Designing a minibinder against a Novosphingobium 2'-5' RNA ligase

The site on this ligase posed the problem of gripping an extended, largely nonpolar C-terminal segment. Its prolines had no backbone NH to donate, whereas the strand beyond them offered both hydrogen bonds and phenylalanine rings. All structures and changes in binding described here came from computational modelling, not measurement.

Target: MKPARVQDRFFFAVVPPVETAERIAAHARAMGLKRARVTADRLHMTLAITKDFDQGECPPAYVETLLRAGRRIAAAPFEMMLGKIVVGKESILAQPGEGHAGGKAVYDCIAQAMAGMRAPLRPKVRYSPHMTLSYDTALTSRGLRKLGFGWQVTEVLLIHSLVGLHRHEVLDRWPLVPPPVRQASFAF

Starting binder: DSELERRFRREAIRVAPDVRRRLRLSPEDRFIIHAYEYRGETYFQIQYGDRWYLYHNGHLRRIRR

A model of the two together, with the target as the first chain:
Amino acid sequence: MKPARVQDRFFFAVVPPVETAERIAAHARAMGLKRARVTADRLHMTLAITKDFDQGECPPAYVETLLRAGRRIAAAPFEMMLGKIVVGKESILAQPGEGHAGGKAVYDCIAQAMAGMRAPLRPKVRYSPHMTLSYDTALTSRGLRKLGFGWQVTEVLLIHSLVGLHRHEVLDRWPLVPPPVRQASFAF
Amino acid sequence: DSELERRFRREAIRVAPDVRRRLRLSPEDRFIIHAYEYRGETYFQIQYGDRWYLYHNGHLRRIRR
């Protein structure tokens, strides 16, 4: 048997407000998602993700590049609405019903900034927004259901994940602000 | 042109009282509204000293510059 492997993963995500997260988690429980359910405080919609790095192999400069990309995000706040639940290979996911385009604008900012700094996120990976509801594909009582939970997305987080230990650390967060063009300023 | 600037001025004047109220500013406190348009909607970045906020559709929230 191989010892547990700890990997570093980084991702940019948007997070529902606490009340909305609690409703999503309760709904997942009611759907029969029992094993490896993501708790309300860990629910997030992933917008952009790095490759996994073996412990100690992620260059600190790469993490600094991710932080710089986050600071350069210039996109409007948008409404996120959870839509379809999908049973994947290793997890059960929710995908956007609304907010796919808003999330794409954020993803494009990040991917463009990372590419310009010669540090692309992950080769040949396309924008694929998702919220993991469970790290187990087993359903115990009910079929898949459409979700109708939503919130206004006003910020993006960079999260460091210790894969295999189920530990997340927020490295930074940035408010969504659309880029100003042709502005005028007035004192009050 | 001046037409766009006049529109932004009117809109900034219209929202300034709400900004002052929501930030709990006194009449002596000064702030700057930076009005602009993005994809057909008007946004306001509010500058109060070192603090910045985004105002849009009645929502005001702290931002980072």

The binder's first strand paired with target Ala184, Phe186 and Phe188, its helix covered the two phenylalanines, and its sheet lay against the prolines. Below, residues numbered up to 65 are the binder's and higher numbers are the target's.

Mutant 1. Glutamate 37 to isoleucine with arginine 61 to glutamate ranked far lower than the start. Glu37 had grazed target Val181 and Arg61 had rested on Thr154, but neither replacement held a contact. The binder shifted, and its Tyr36 lost a hydrogen bond to the Pro178 backbone and its packing on Pro179 and Pro180.

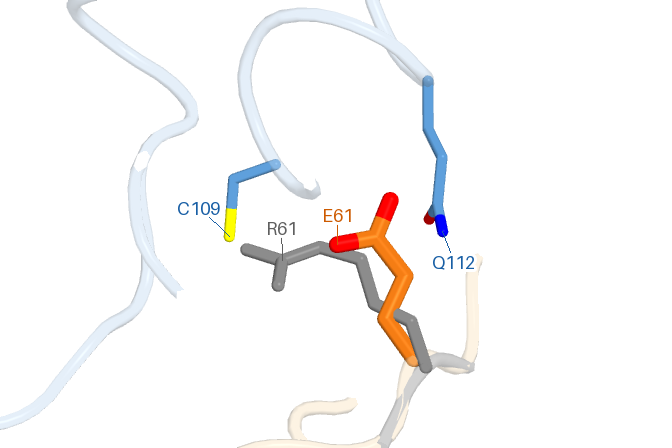
Arginine 61 to glutamate near target Cys109 and Gln112, with the old binder overlaid on the new pose (old side chain gray, new orange, target residues blue). Each close-up shows one of several predicted models, with close polar atoms joined by dashes; only those that persist from model to model count as bonds in the text.

Mutant 2. With tyrosine 36 to arginine and isoleucine 63 to alanine, predicted binding was greatly reduced. The tyrosine had spanned target Pro178 to Pro180 and Gln183, whereas arginine kept only Gln183. Alanine lost the isoleucine's contacts with Pro175 and Val177, and binder Tyr38 also came away. Aromatic rings pack well against proline, which a flexible, charged chain probably could not match.

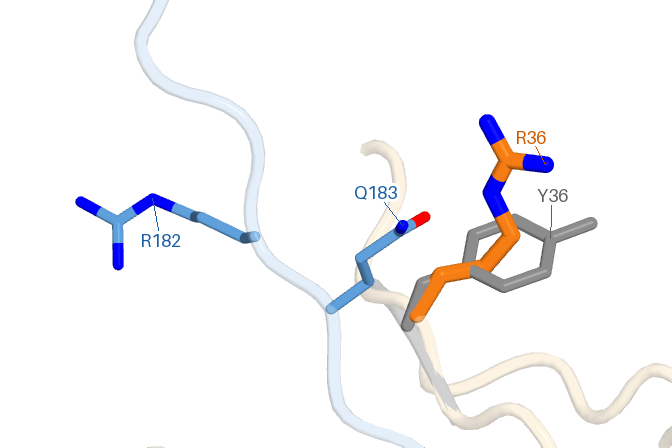
Tyrosine 36 to arginine near target Arg182 and Gln183, with the old binder overlaid on the new pose.

Mutant 3. Tyrosine 38 to tryptophan and isoleucine 63 to glycine were together predicted to be severely damaging. No reliable complex emerged. Tyr38 had fitted against target Ala76, Pro178 and Pro179, where a larger ring may have been awkward, while glycine left no side chain for Pro175 and Val177.

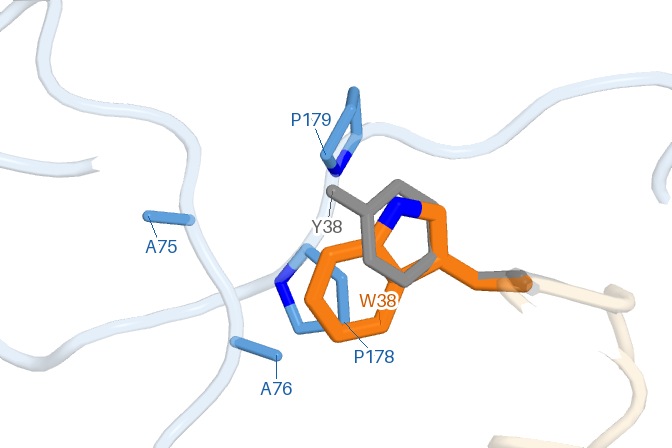
Tyrosine 38 to tryptophan, placed on the earlier pose beside target Ala75, Ala76, Pro178 and Pro179.

Mutant 4. Combining isoleucine 32 to threonine, isoleucine 33 to glutamine and glutamate 37 to phenylalanine ranked much lower, with the binder's placement uncertain. Ile32 and Glu37 had been marginal to the interface, but Ile33 had paired with the backbone of target Phe186 and packed on Phe188. A polar amide plausibly made a poorer neighbour for that ring.

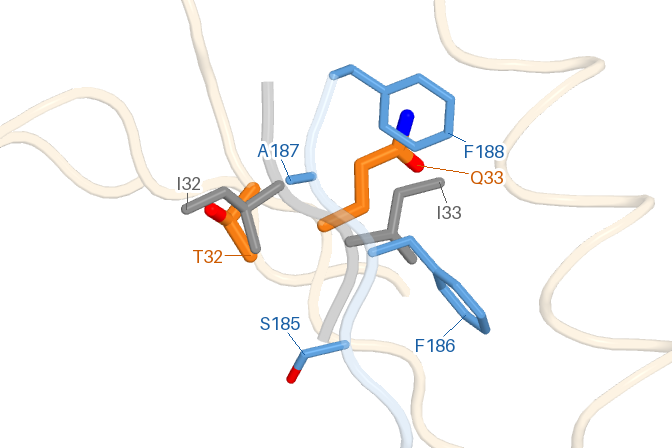
Isoleucine 33 to glutamine and isoleucine 32 to threonine beside target Ser185 to Phe188.

Mutant 5. Tyrosine 36 to leucine, isoleucine 63 to threonine and arginine 64 to lysine made the modelled interaction far weaker. Leucine, like arginine before it, retained only target Gln183, suggesting that nonpolar character alone could not replace the tyrosine. Thr63 and Lys64 made no lasting contacts, forfeiting packing on Pro175 and Val177, a salt bridge to Asp172 and a hydrogen bond to the Arg173 backbone.

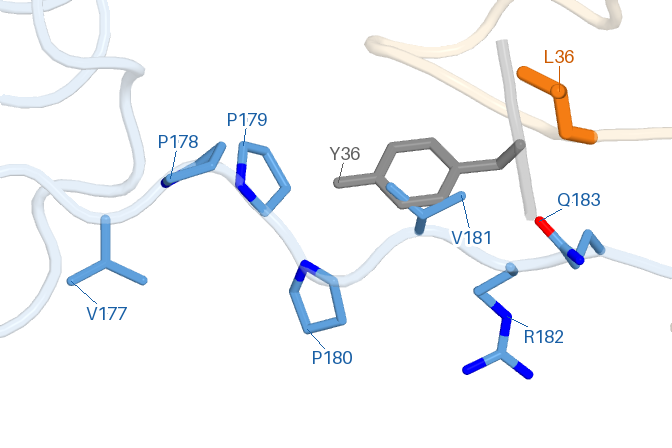
Tyrosine 36 to leucine alongside target Val177 to Gln183.

Mutant 6. After tyrosine 38 to lysine, leucine 54 to alanine and arginine 64 to tyrosine, predicted binding was reduced. None of the new residues engaged the target. Leu54 had covered target Pro77, Val177 and Pro178, probably beyond alanine's reach, and binder Tyr36 also slipped off Pro178 and Pro179.

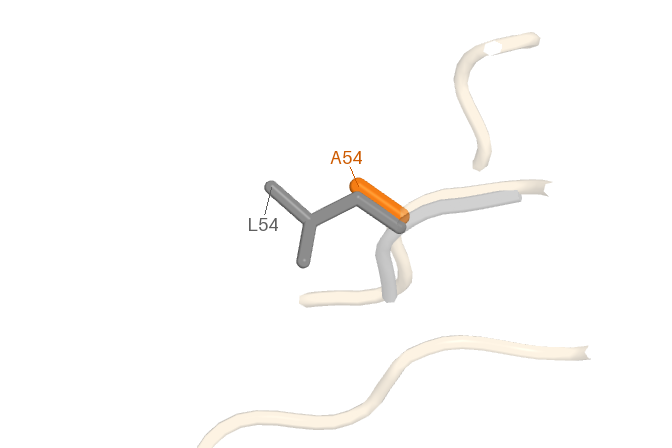
Leucine 54 to alanine, with the old binder overlaid on the new pose and no target residue near enough to draw.

Mutant 7. Arginine 14 to glutamate, tyrosine 38 to tryptophan and glutamine 45 to lysine ranked lower. Position 14 lay outside the interface throughout. Tryptophan kept none of the tyrosine's contacts, lysine lost the glutamine's packing on target Val177, and binder Tyr36 again left Pro178 and Pro179. A larger aromatic ring thus seemed no substitute for Tyr38, although it was never tested alone.

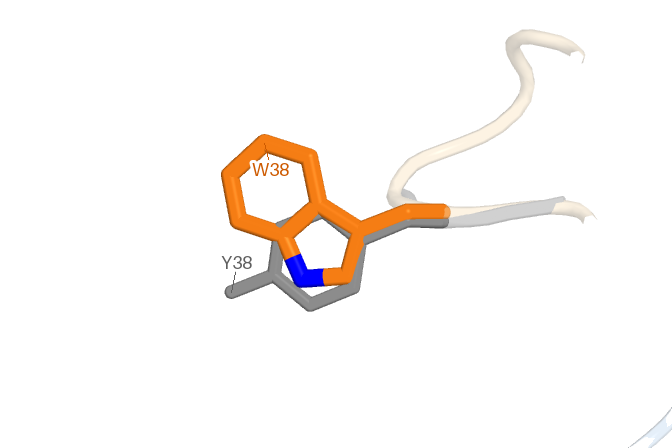
Tyrosine 38 to tryptophan, with the old binder overlaid on the new pose and no target residue within drawing range.

Mutant 8. The pairing of alanine 16 to aspartate with arginine 61 to glutamate was predicted to be highly damaging, and no dependable pose was found. Ala16 had touched target Phe188, where burying a carboxylate would be costly. Glu61, replacing the arginine on Thr154, may also have been repelled by the adjacent Glu155.

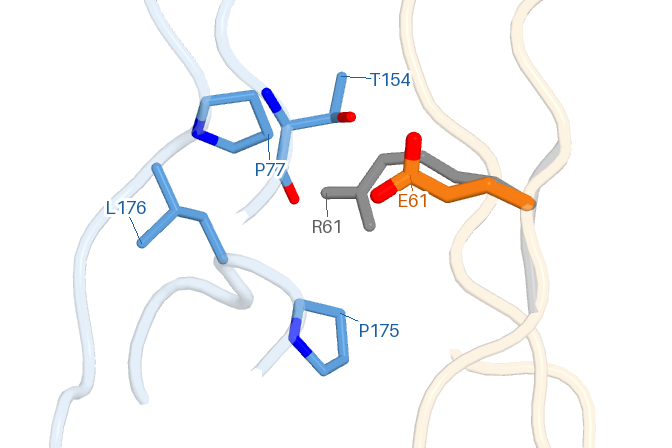
Arginine 61 to glutamate, placed on the earlier pose near target Pro77, Thr154, Pro175 and Leu176.

Mutant 9. With phenylalanine 8 to leucine and alanine 12 to serine, predicted binding was improved, and this became the best design so far. Leu8 still packed on target Ala184 and Phe186, and Ser12 on Phe186 and Phe188. The unchanged contacts did not explain the gain, and neither mutation could be credited separately.

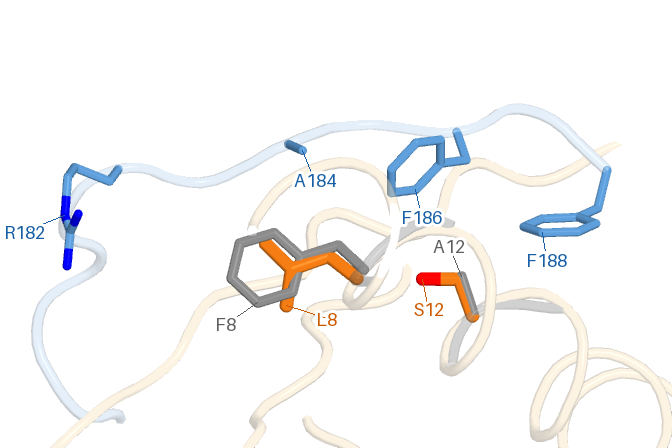
Phenylalanine 8 to leucine and alanine 12 to serine beside target Arg182, Ala184, Phe186 and Phe188.

Mutant 10. Isoleucine 13 to glutamate with glutamine 45 to tyrosine ranked far below mutant 9 and gave no trustworthy pose. Ile13 had packed on target Phe188 and Gln45 on Val177. As with Asp16, a negative charge beside Phe188 was a plausible cause.

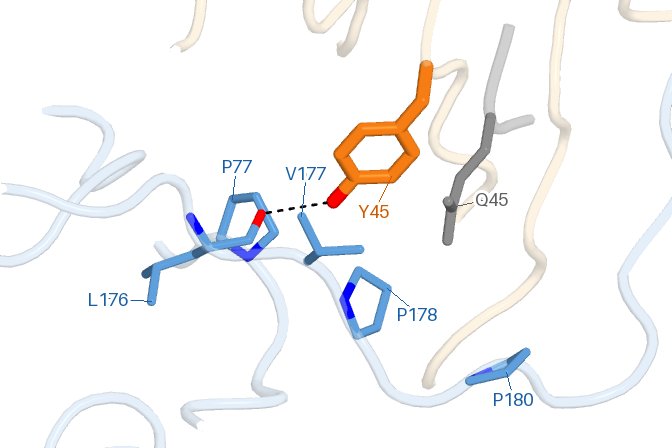
Glutamine 45 to tyrosine near target Pro77, Leu176, Val177, Pro178 and Pro180.

Mutant 11. Glutamate 5 to arginine, glutamine 45 to tyrosine and histidine 59 to arginine were jointly predicted to be advantageous, and were carried forward on top of mutant 9. Arg5 kept the packing on target Phe186. Tyr45 retained Val177, added Pro178 and hydrogen-bonded to the Leu176 backbone. Where His59 had made no steady contact, arginine formed a salt bridge with Glu79 and a hydrogen bond with Gln152. These gains apparently outweighed losses that included binder Tyr36's hydrogen bond, and they pointed to Glu13 as the liability in mutant 10.

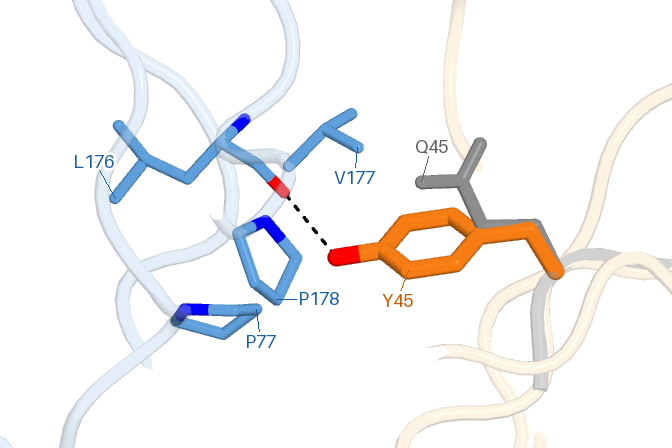
Glutamine 45 to tyrosine near target Pro77 and Leu176 to Pro178, with the old binder overlaid on the new pose.

Mutant 12. Aspartate 29 to serine with glutamate 37 to isoleucine left the modelled interaction much weaker than in mutant 11, and the pose uncertain. Asp29 had only brushed target Phe188, but Glu37 had by then gained backbone pairing and a salt bridge with Arg182. Isoleucine could not supply that charge, although it had also accompanied a loss in mutant 1, before the bridge existed.

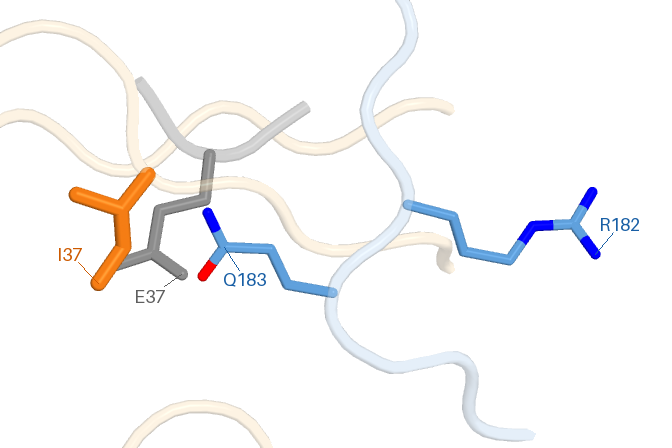
Glutamate 37 to isoleucine beside target Arg182 and Gln183.

Mutant 13. Leucine 8 to glutamate, isoleucine 33 to threonine and alanine 35 to glutamate sharply reduced predicted binding. The binder adopted a different pose in which none of these positions held the target. Backbone pairing with target Ala184 and Phe186 was lost, as was the packing of Leu8 and Ile33, suggesting that the paired strands needed nonpolar side chains around them.

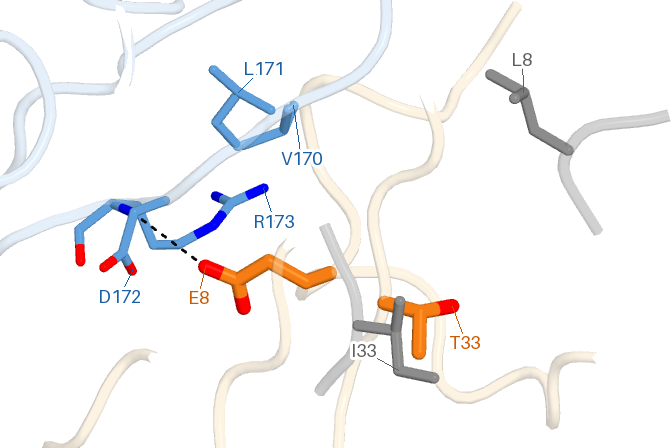
Leucine 8 to glutamate and isoleucine 33 to threonine, with the old binder overlaid on the new pose and target Val170 to Arg173 drawn.

Mutant 14. Arginine 5 to asparagine with alanine 16 to arginine ranked much lower, without a credible pose. The shorter asparagine may have covered target Phe186 less well. Arginine, like aspartate earlier, put a larger, charged group where alanine had met Phe188.

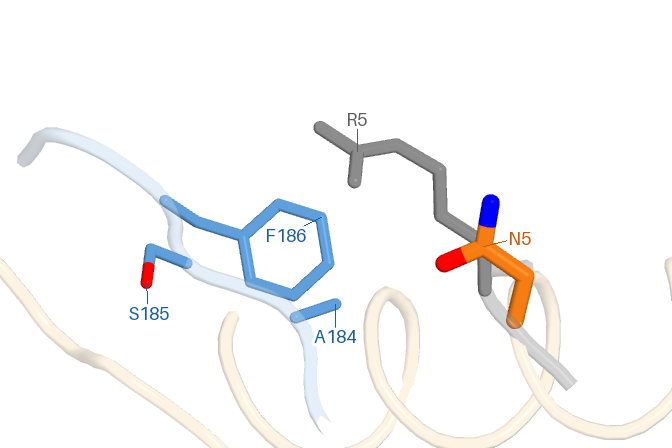
Arginine 5 to asparagine, placed on the earlier pose beside target Ala184, Ser185 and Phe186.

Mutant 15. Tyrosine 45 to glutamine and arginine 64 to lysine were predicted to be strongly damaging. Glutamine kept target Val177 but lost Pro178 and the hydrogen bond to Leu176, and binder Glu37 lost its backbone pairing with Arg182. Lys64 exchanged the arginine's like-charge contact with Arg173 for a hydrogen bond to its backbone and a salt bridge to Asp172. Since that exchange looked favourable, removing the tyrosine was the likelier cause.

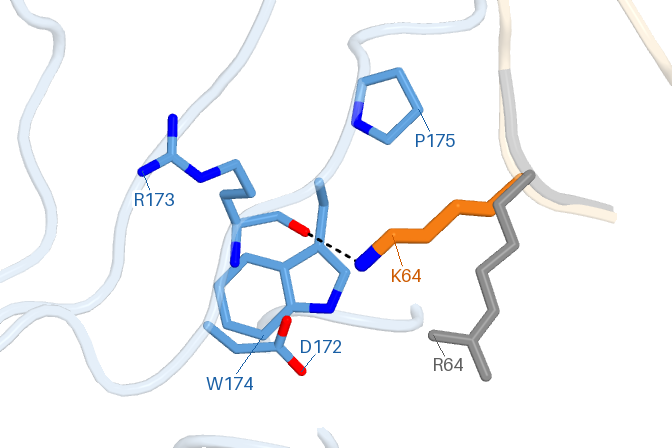
Arginine 64 to lysine near target Asp172 to Pro175, with the old binder overlaid on the new pose.

Mutant 11 was the best design overall, carrying Arg5, Leu8, Ser12, Tyr45 and Arg59. It ranked far higher than the start, with a confidently predicted interface.

Final binder: DSELRRRLRRESIRVAPDVRRRLRLSPEDRFIIHAYEYRGETYFYIQYGDRWYLYHNGRLRRIRR

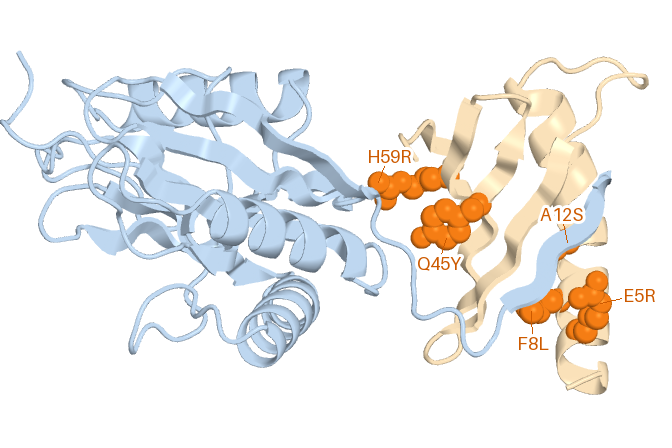
The final complex, with the target pale blue, the binder pale orange and side chains that differ from the start as orange spheres.

The predictions favoured a binder strand paired through positions 31, 33, 35 and 37 with the target's tail. Around target Phe186 and Phe188, they favoured nonpolar side chains at binder positions 8, 13 and 33 and small ones at 12 and 16. The proline-rich stretch was best served by tyrosines at 36, 38 and 45. At the margins, the preferred design set Glu37 against target Arg182, Arg59 against Glu79 and Arg61 against Thr154. Because mutations always came in groups, these preferences remained inferences. The changes to avoid, on this computed evidence, were charges beside Phe188, glutamate at 61, replacement of the interface tyrosines, and loss of nonpolar bulk at 54 or 63.